# Designing a minibinder against the thioesterase YigI

The target is YigI, a medium/long-chain acyl-CoA thioesterase. Its binding site combines a helix near the N-terminus, the loop before it and a neighboring strand edge.

Target sequence: MPDHIHPDTIARMTAAFARQGIMQTLGVTIAEVTAGRVTLTLPFRTDLTQHHGFLHAGVVTTVMDSAAGFAAFTLMDDAAEVLTAEFKASFLNPARGDHFRMVGEVVKSGRTLSFAEARAYAVTGDGEVLIATLTATMMAVRNPALRQGA

Starting binder, 64 residues: RDYEIWVGPEEGLIIVIIKDKDGKYFPYVMPSDFDKEEVEKWTLKEIIENIPDEQQKEILKKLQ

In silico complex, binder last:
Amino acid sequence: MPDHIHPDTIARMTAAFARQGIMQTLGVTIAEVTAGRVTLTLPFRTDLTQHHGFLHAGVVTTVMDSAAGFAAFTLMDDAAEVLTAEFKASFLNPARGDHFRMVGEVVKSGRTLSFAEARAYAVTGDGEVLIATLTATMMAVRNPALRQGA
Amino acid sequence: RDYEIWVGPEEGLIIVIIKDKDGKYFPYVMPSDFDKEEVEKWTLKEIIENIPDEQQKEILKKLQ
Repeated sequence: MPDHIHPDTIARMTAAFARQGIMQTLGVTIAEVTAGRVTLTLPFRTDLTQHHGFLHAGVVTTVMDSAAGFAAFTLMDDAAEVLTAEFKASFLNPARGDHFRMVGEVVKSGRTLSFAEARAYAVTGDGEVLIATLTATMMAVRNPALRQGA
Repeated sequence: RDYEIWVGPEEGLIIVIIKDKDGKYFPYVMPSDFDKEEVEKWTLKEIIENIPDEQQKEILKKLQ
């Protein structure tokens, strides 16, 4: 089995995650990482709810997008930054739980475009419920300033 | 057969990465109060005690 993510790639991803202000605002943490697959978690908080007391769909979407993007990042070369070009999210069940897990996974990676998916789960002592899915196109952007001629 | 620990700087942060026997990575940003050289000497137990995410703590405790 290939175990081919260098620690340097994980470290760069983790530093990028730490610099995303929205992840800090929402209280999101990285739960686990494998090549092309990233799991993010956040606890339930009443200040993140919509008017019926469920976690807001925008919060669920934000974290699924990040999970998909970071999953794609794990397969990109050192010069690449990841941007979301598009996504579609579908909400299947109310976001009621003690905490939430969002699993991003690459379906197909290419040099410029990566196609990723994410799934969101509400977690309780009784188990997990799938609450949302996302499909996304991720774009690798390479900084032109790093390509200045000698 | 158990786990590997990597500790290193990245963009001014101290990052700890634990890799389990199945190839899963569990990264964590150490609080800025700690020195890299100090963290490099920590046991797995000490690392887990400083992780804020309770779900990640529970997963990693199984490696002890």

All structures and outcomes here are computed predictions, and none has been tested experimentally.

At the start, binder strand residues W6, E10, L13, I15 and I17 cover the target helix between P7 and A15, while binder E11 forms a salt bridge with target R19. On the binder's third strand, Y25 and P27 contact both target I10 and V33, and Y25 pairs its backbone with that of V33. Each trial modifies the parent sequence, meaning the best design so far. Substitutions always refer to the binder.

## Along the target's strand edge

Trial 1 makes the loop substitution D53S, and the predicted effect is neutral. Aspartate rests against target T29, whereas serine has no lasting partner. New contacts elsewhere, including binder Q55 with T29, may compensate. The parent sequence is unchanged.

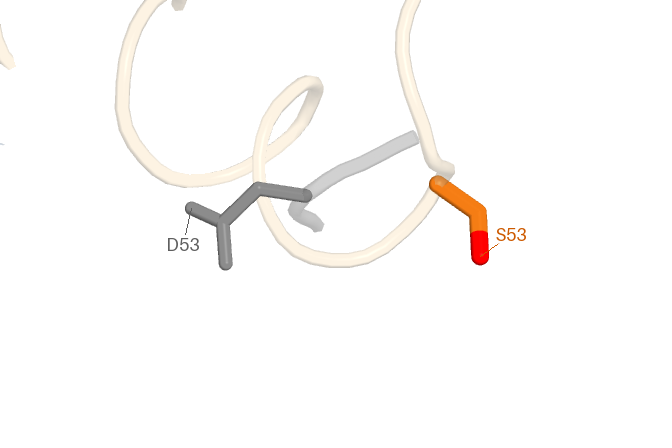
D53S with the old binder overlaid on the new pose; close-ups show old side chains gray, new ones orange and target residues blue, though none is near enough to draw here. Each close-up shows one of several predicted models, with close polar atoms joined by dashes; the discussion ignores those that don't recur across predictions.

Trial 2, F26Y on the third strand, leaves predicted binding about the same. Either ring lies against target E32, so the added hydroxyl appears to offer little, even though binder K24 gains a salt bridge to E32. F26 stays.

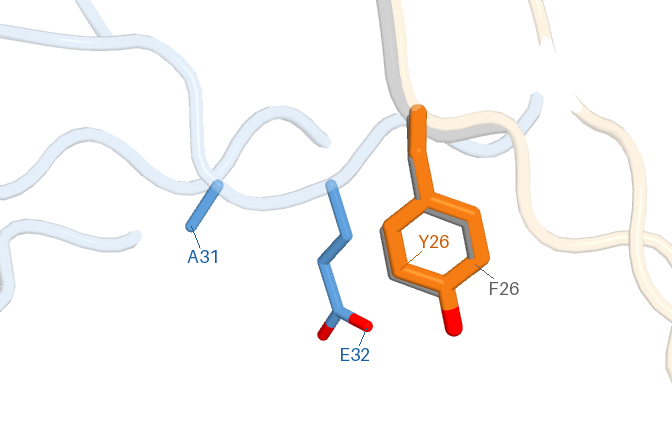
F26Y beside target A31 and E32.

## The sheet over the target helix

Trial 3 combines E11F, I15V, I17S and Y25W, giving a large predicted loss. Binder F11 touches target R12, A15 and R19 but cannot form the R19 salt bridge. On the second strand, V15 no longer reaches target A15, and S17 loses target P7 and only grazes I10 and A11. Binder W25 adds contact with P7 but gives up the hydrogen bond to the target I5 backbone. Thinner hydrophobic cover of the helix is a plausible cause, although no substitution is isolated. None is kept.

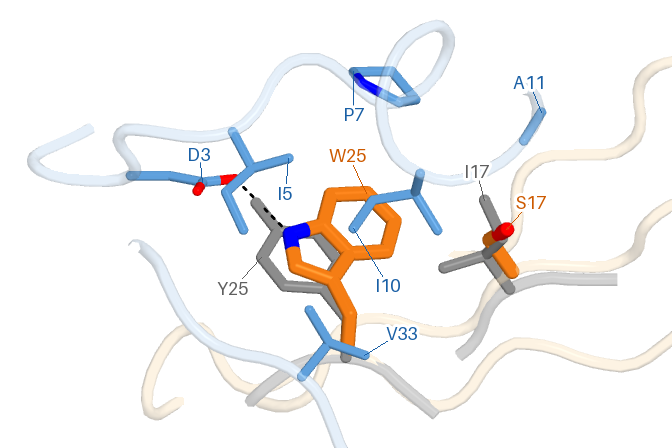
Y25W and I17S among target I5, P7, I10, A11 and V33.

In trial 4, I15E, Y25F, F26H and D53H are together computed to be unfavorable. Binder E15 hydrogen-bonds to target T14, and H26 to the target A31 backbone. However, F25 lacks the hydroxyl that bonds to target I5, H53 leaves target T29, and binder E11 loses its salt bridge. New hydrogen bonds may not repay these losses or the cost of moving a charge out of water. The parent sequence stands.

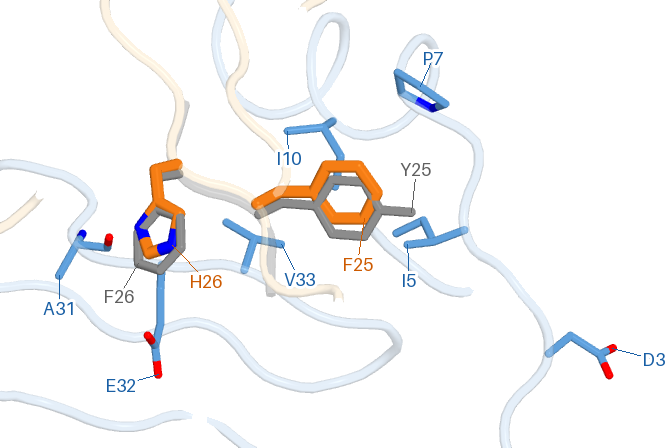
Y25F and F26H with target I5, I10, A31, E32 and V33.

Trial 5 introduces W6R on the first strand and yields a much poorer predicted binder. Tryptophan covers target P7 and A11. Arginine keeps A11 and forms a salt bridge with target D8, but leaves P7, and the bridge from binder E11 to target R19 also disappears. Aromatic rings stack well on proline, which may be worth more here than an ion pair. W6 is retained.

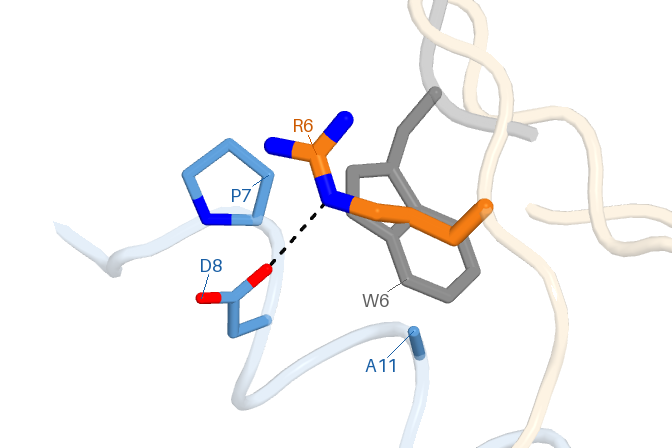
W6R near target P7, D8 and A11, with the old binder overlaid on the new pose.

Trial 6, G8K on the same strand, brings a predicted gain. Glycine makes no persistent contact, while lysine forms a salt bridge with target D8 and takes over contact with target A11 from binder W6. The contrast with trial 5 suggests that pairing with D8 helps when the tryptophan can remain on P7. K8 enters the parent sequence.

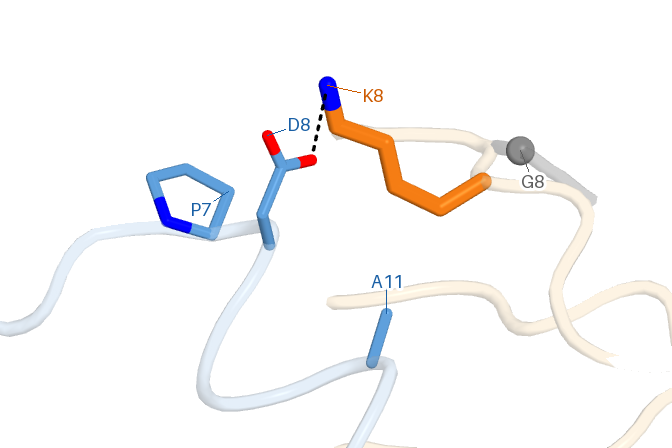
G8K with target P7, D8 and A11.

## The middle of the interface

Trial 7 makes I15V, K19T, P27R and D53Y, and the predicted effect is strongly negative. In the parent sequence, binder P27 nestles among target I10, T14, I30 and V33, and I15 covers the helix, while K19 and D53 only brush the target. The variant cannot be placed reliably, so its contacts are unknown. A long, charged arginine probably fits the proline's niche badly, but the other substitutions may contribute. All are discarded.

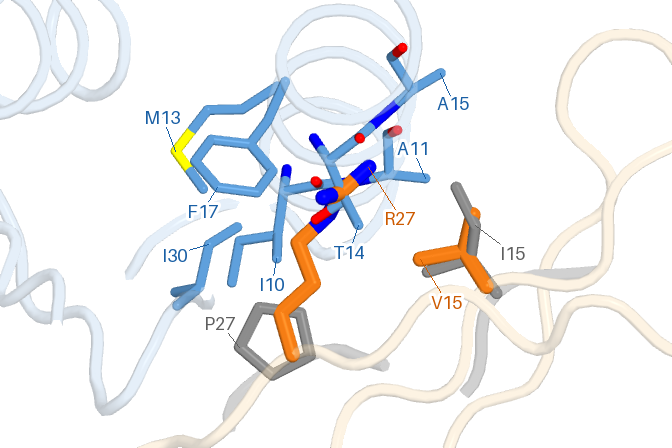
P27R and I15V, with the variant overlaid on the earlier pose, near target I10, A11, T14, A15 and I30.

Trial 8 tests I15Q alone, with a large predicted loss. Isoleucine lies over target A11, T14 and A15, whereas the glutamine variant has no dependable binding geometry. This methyl-rich patch seems to prefer a nonpolar partner. Polarity is not always this disruptive, since glutamate here retains a pose in trial 4, in a different sequence context. I15 stays.

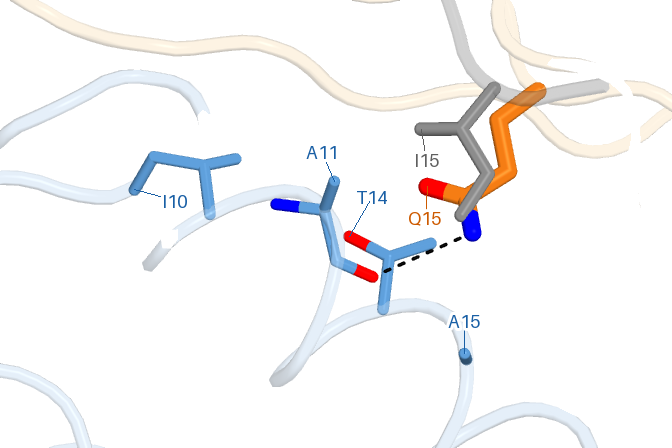
I15Q with target I10, A11, T14 and A15.

## The helix flank and the strand edge

Trial 9 combines E10Q, E11D, I18L and Q64L, producing a better predicted binder. Binder Q10 touches target A11, R12 and A15 just as glutamate does. The shorter D11 keeps target A15 but loses the R19 salt bridge, and binder positions 18 and 64 have no stable target contact before or after. Farther away, binder P52 meets target T29, D53 hydrogen-bonds to target T41, and Q56 trades its bond to the target I30 backbone for contact with A31. The local contacts do not explain the gain, and no single substitution can be credited. All four are carried forward.

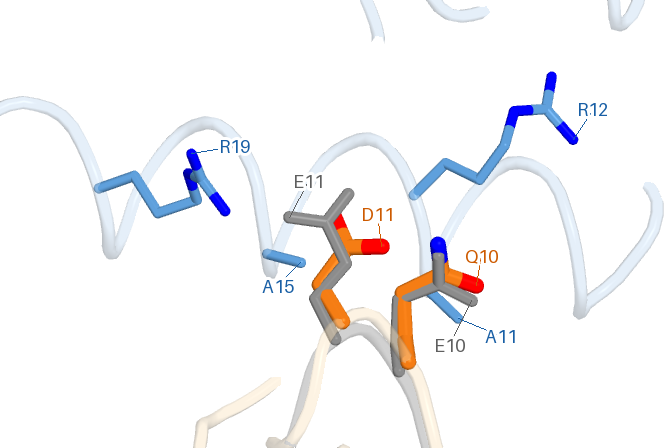
E10Q and E11D beside target A11, R12, A15 and R19.

Trial 10 places Q56S in the binder's third helix, with essentially no predicted change. Glutamine leans on target A31, and serine instead hydrogen-bonds to that residue's backbone, apparently an even exchange. The parent sequence keeps Q56.

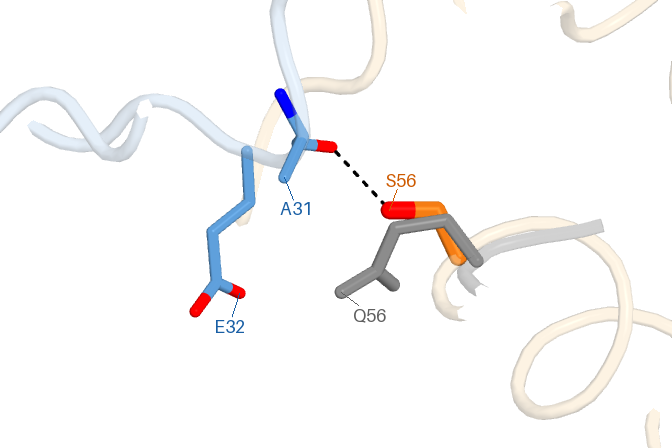
Q56S near target A31 and E32.

Trial 11, comprising Q10E, I17L, Y25S and Y28T, is computed to be highly unfavorable. Binder position 10 keeps its contacts, but L17 loses target A11 and T28 gives up a faint touch on target T14. Binder S25 preserves backbone pairing with target V33 while losing the tyrosine's hydrogen bond to I5 and its packing against I5, I10 and V33. This suggests that backbone pairing needs side-chain support, though Y25S is not tested alone. The set is dropped.

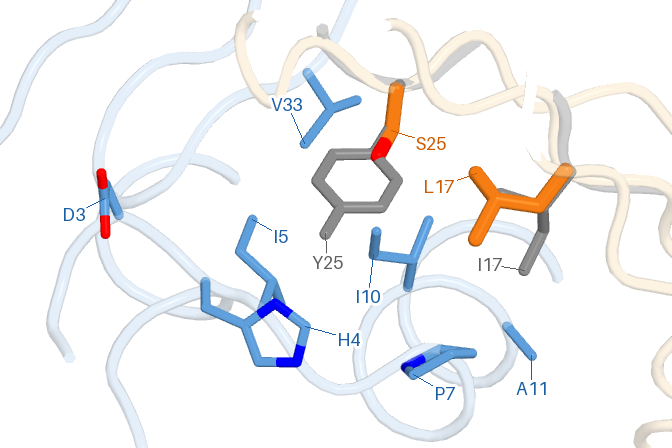
Y25S and I17L among target I5, P7, I10, A11 and V33.

## Around target T14, A15 and A18

Trial 12 makes L13I on the second strand, and the predicted effect is negative. Both isomers touch target A15, so the contacts offer no explanation. Branching closer to the backbone may fit less comfortably here. L13 remains.

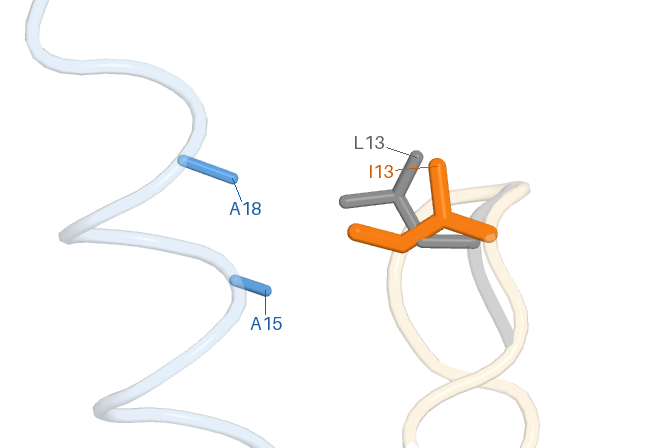
L13I next to target A15 and A18.

In trial 13, V29I on the third strand gives a predicted loss. Valine only skims target T14 and A18, and isoleucine makes fuller contact with both. Meanwhile, binder P52 loses target T29 and D53 loses its bond to target T41. The extra bulk may shift the binder, improving local packing at the expense of the loop. V29 is retained.

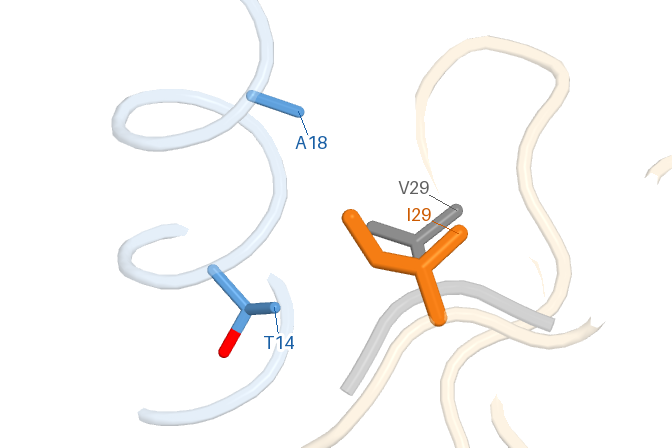
V29I with target T14 and A18.

Trial 14 combines Q10Y, L13K, I15L and D53S, and the result is a far poorer predicted binder. Binder Y10 keeps target A15 but loses A11 and R12, and K13 leaves A15. Binder L15 still meets target A11 and T14, while S53 lacks the aspartate's hydrogen bonds to target T29 and T41. D53S is neutral in trial 1, but those bonds are absent there, so it need not be harmless now. With both regions disturbed, the cause is unresolved, and the parent sequence stands.

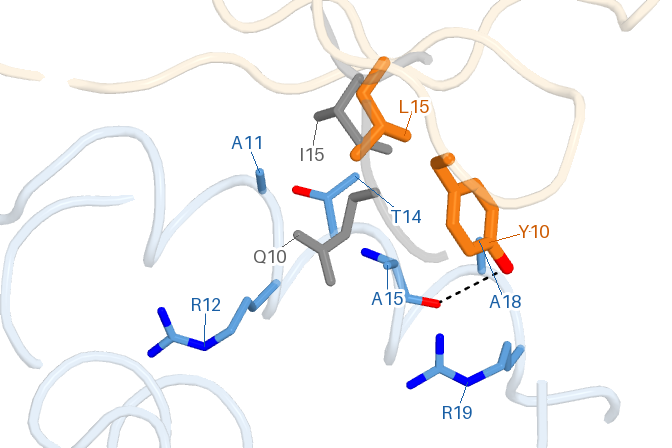
Q10Y and I15L along target A11, R12, T14 and A15.

## The polar rim

Trial 15 introduces K19D, F26R, Y28L and P52T, for a large predicted loss. Binder R26 replaces ring contact with a salt bridge to target E32. However, D19 loses the lysine's hydrogen bond to target H4, L28 no longer brushes target T14, and T52 leaves target T29. Binder D53 also loses target T41, perhaps because proline helps shape their shared loop. The new ion pair seems insufficient to compensate, and nothing is kept.

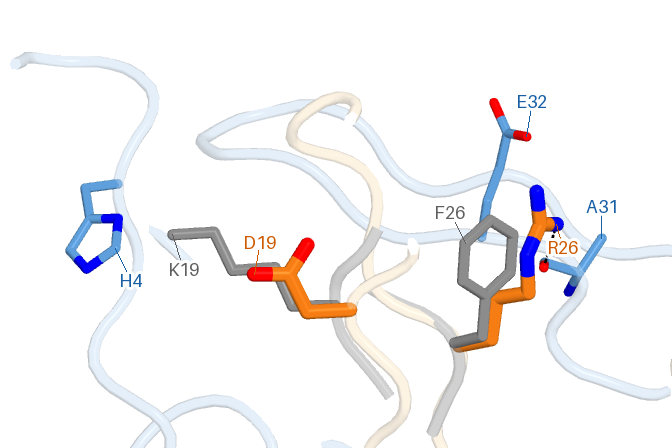
F26R and K19D with target H4, A31 and E32.

Trial 16 makes I17Y, K24A, D53S and Q56Y, with a strongly negative predicted effect. Despite its size, binder Y17 touches only target I10, losing P7 and A11, and binder W6 also leaves P7. Binder A24 still touches target E32 but forfeits the salt bridge and contact with T34. Binder S53 and Y56 make only glancing contact around target T29. Losses on both helix and strand may contribute, and the parent sequence is unchanged.

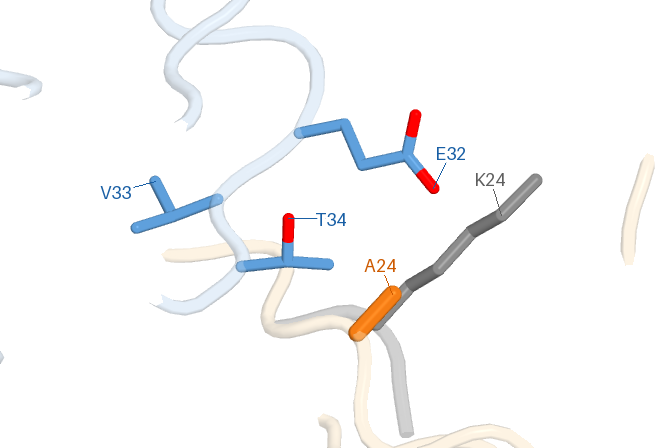
K24A beside target E32, V33 and T34.

Trial 17, Q56D, is computed to be unfavorable. Aspartate loses the glutamine's contact with target A31, and binder P52 and D53 lose their respective contacts with target T29 and T41. Since serine is tolerated, shortening alone is an unlikely cause. Aspartate's charge, or its inability to donate a side-chain hydrogen bond, may suit this strand edge poorly. Q56 stays.

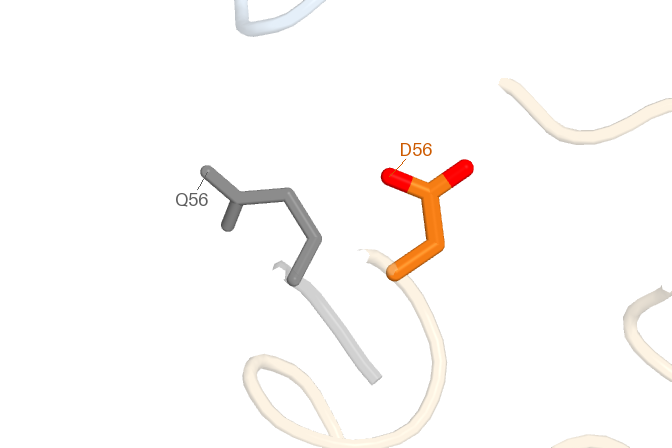
Q56D with the old binder overlaid on the new pose and no target residue near enough to draw.

## What the target wants from a binder

The best design comes from trial 9. It carries G8K, E10Q, E11D, I18L and Q64L, has a confidently modelled interface, and is a better predicted binder than the start.

Final binder: RDYEIWVKPQDGLIIVILKDKDGKYFPYVMPSDFDKEEVEKWTLKEIIENIPDEQQKEILKKLL

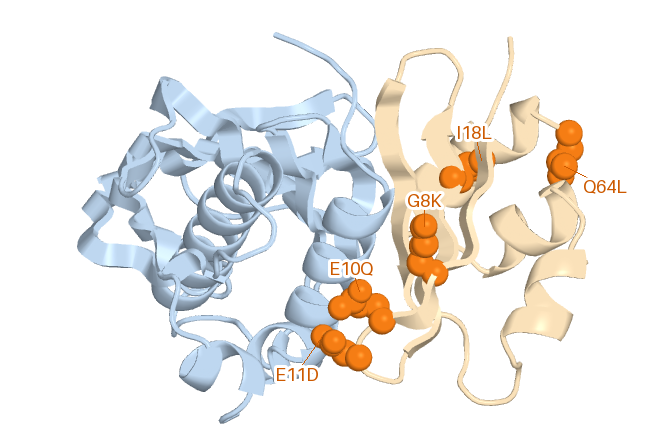
The final complex, with the target pale blue, the binder pale orange and side chains that differ from the start as orange spheres.

The predictions favor closely fitted nonpolar cover for the target helix. Single substitutions support binder W6 on target P7, L13 on target A15 and I15 over target A11 and T14, together with K8 paired to target D8. Combined substitutions give less direct support for an aliphatic I17, a compact P27, and Y25, whose ring, hydroxyl and backbone all engage the target.

At the rim, the favored design pairs binder K19 with target H4, K24 with target E32, and the P52–D53 loop with target T29 and T41. Binder position 26 accepts phenylalanine or tyrosine, and position 56 glutamine or serine. The salt bridge to target R19 appears dispensable.

The predictions argue against polar residues at binder position 15, arginine at 6, aspartate at 56 and isoleucine at 13 or 29. An added salt bridge or closer local contact does not ensure a predicted gain, so each substitution should be judged across the whole interface.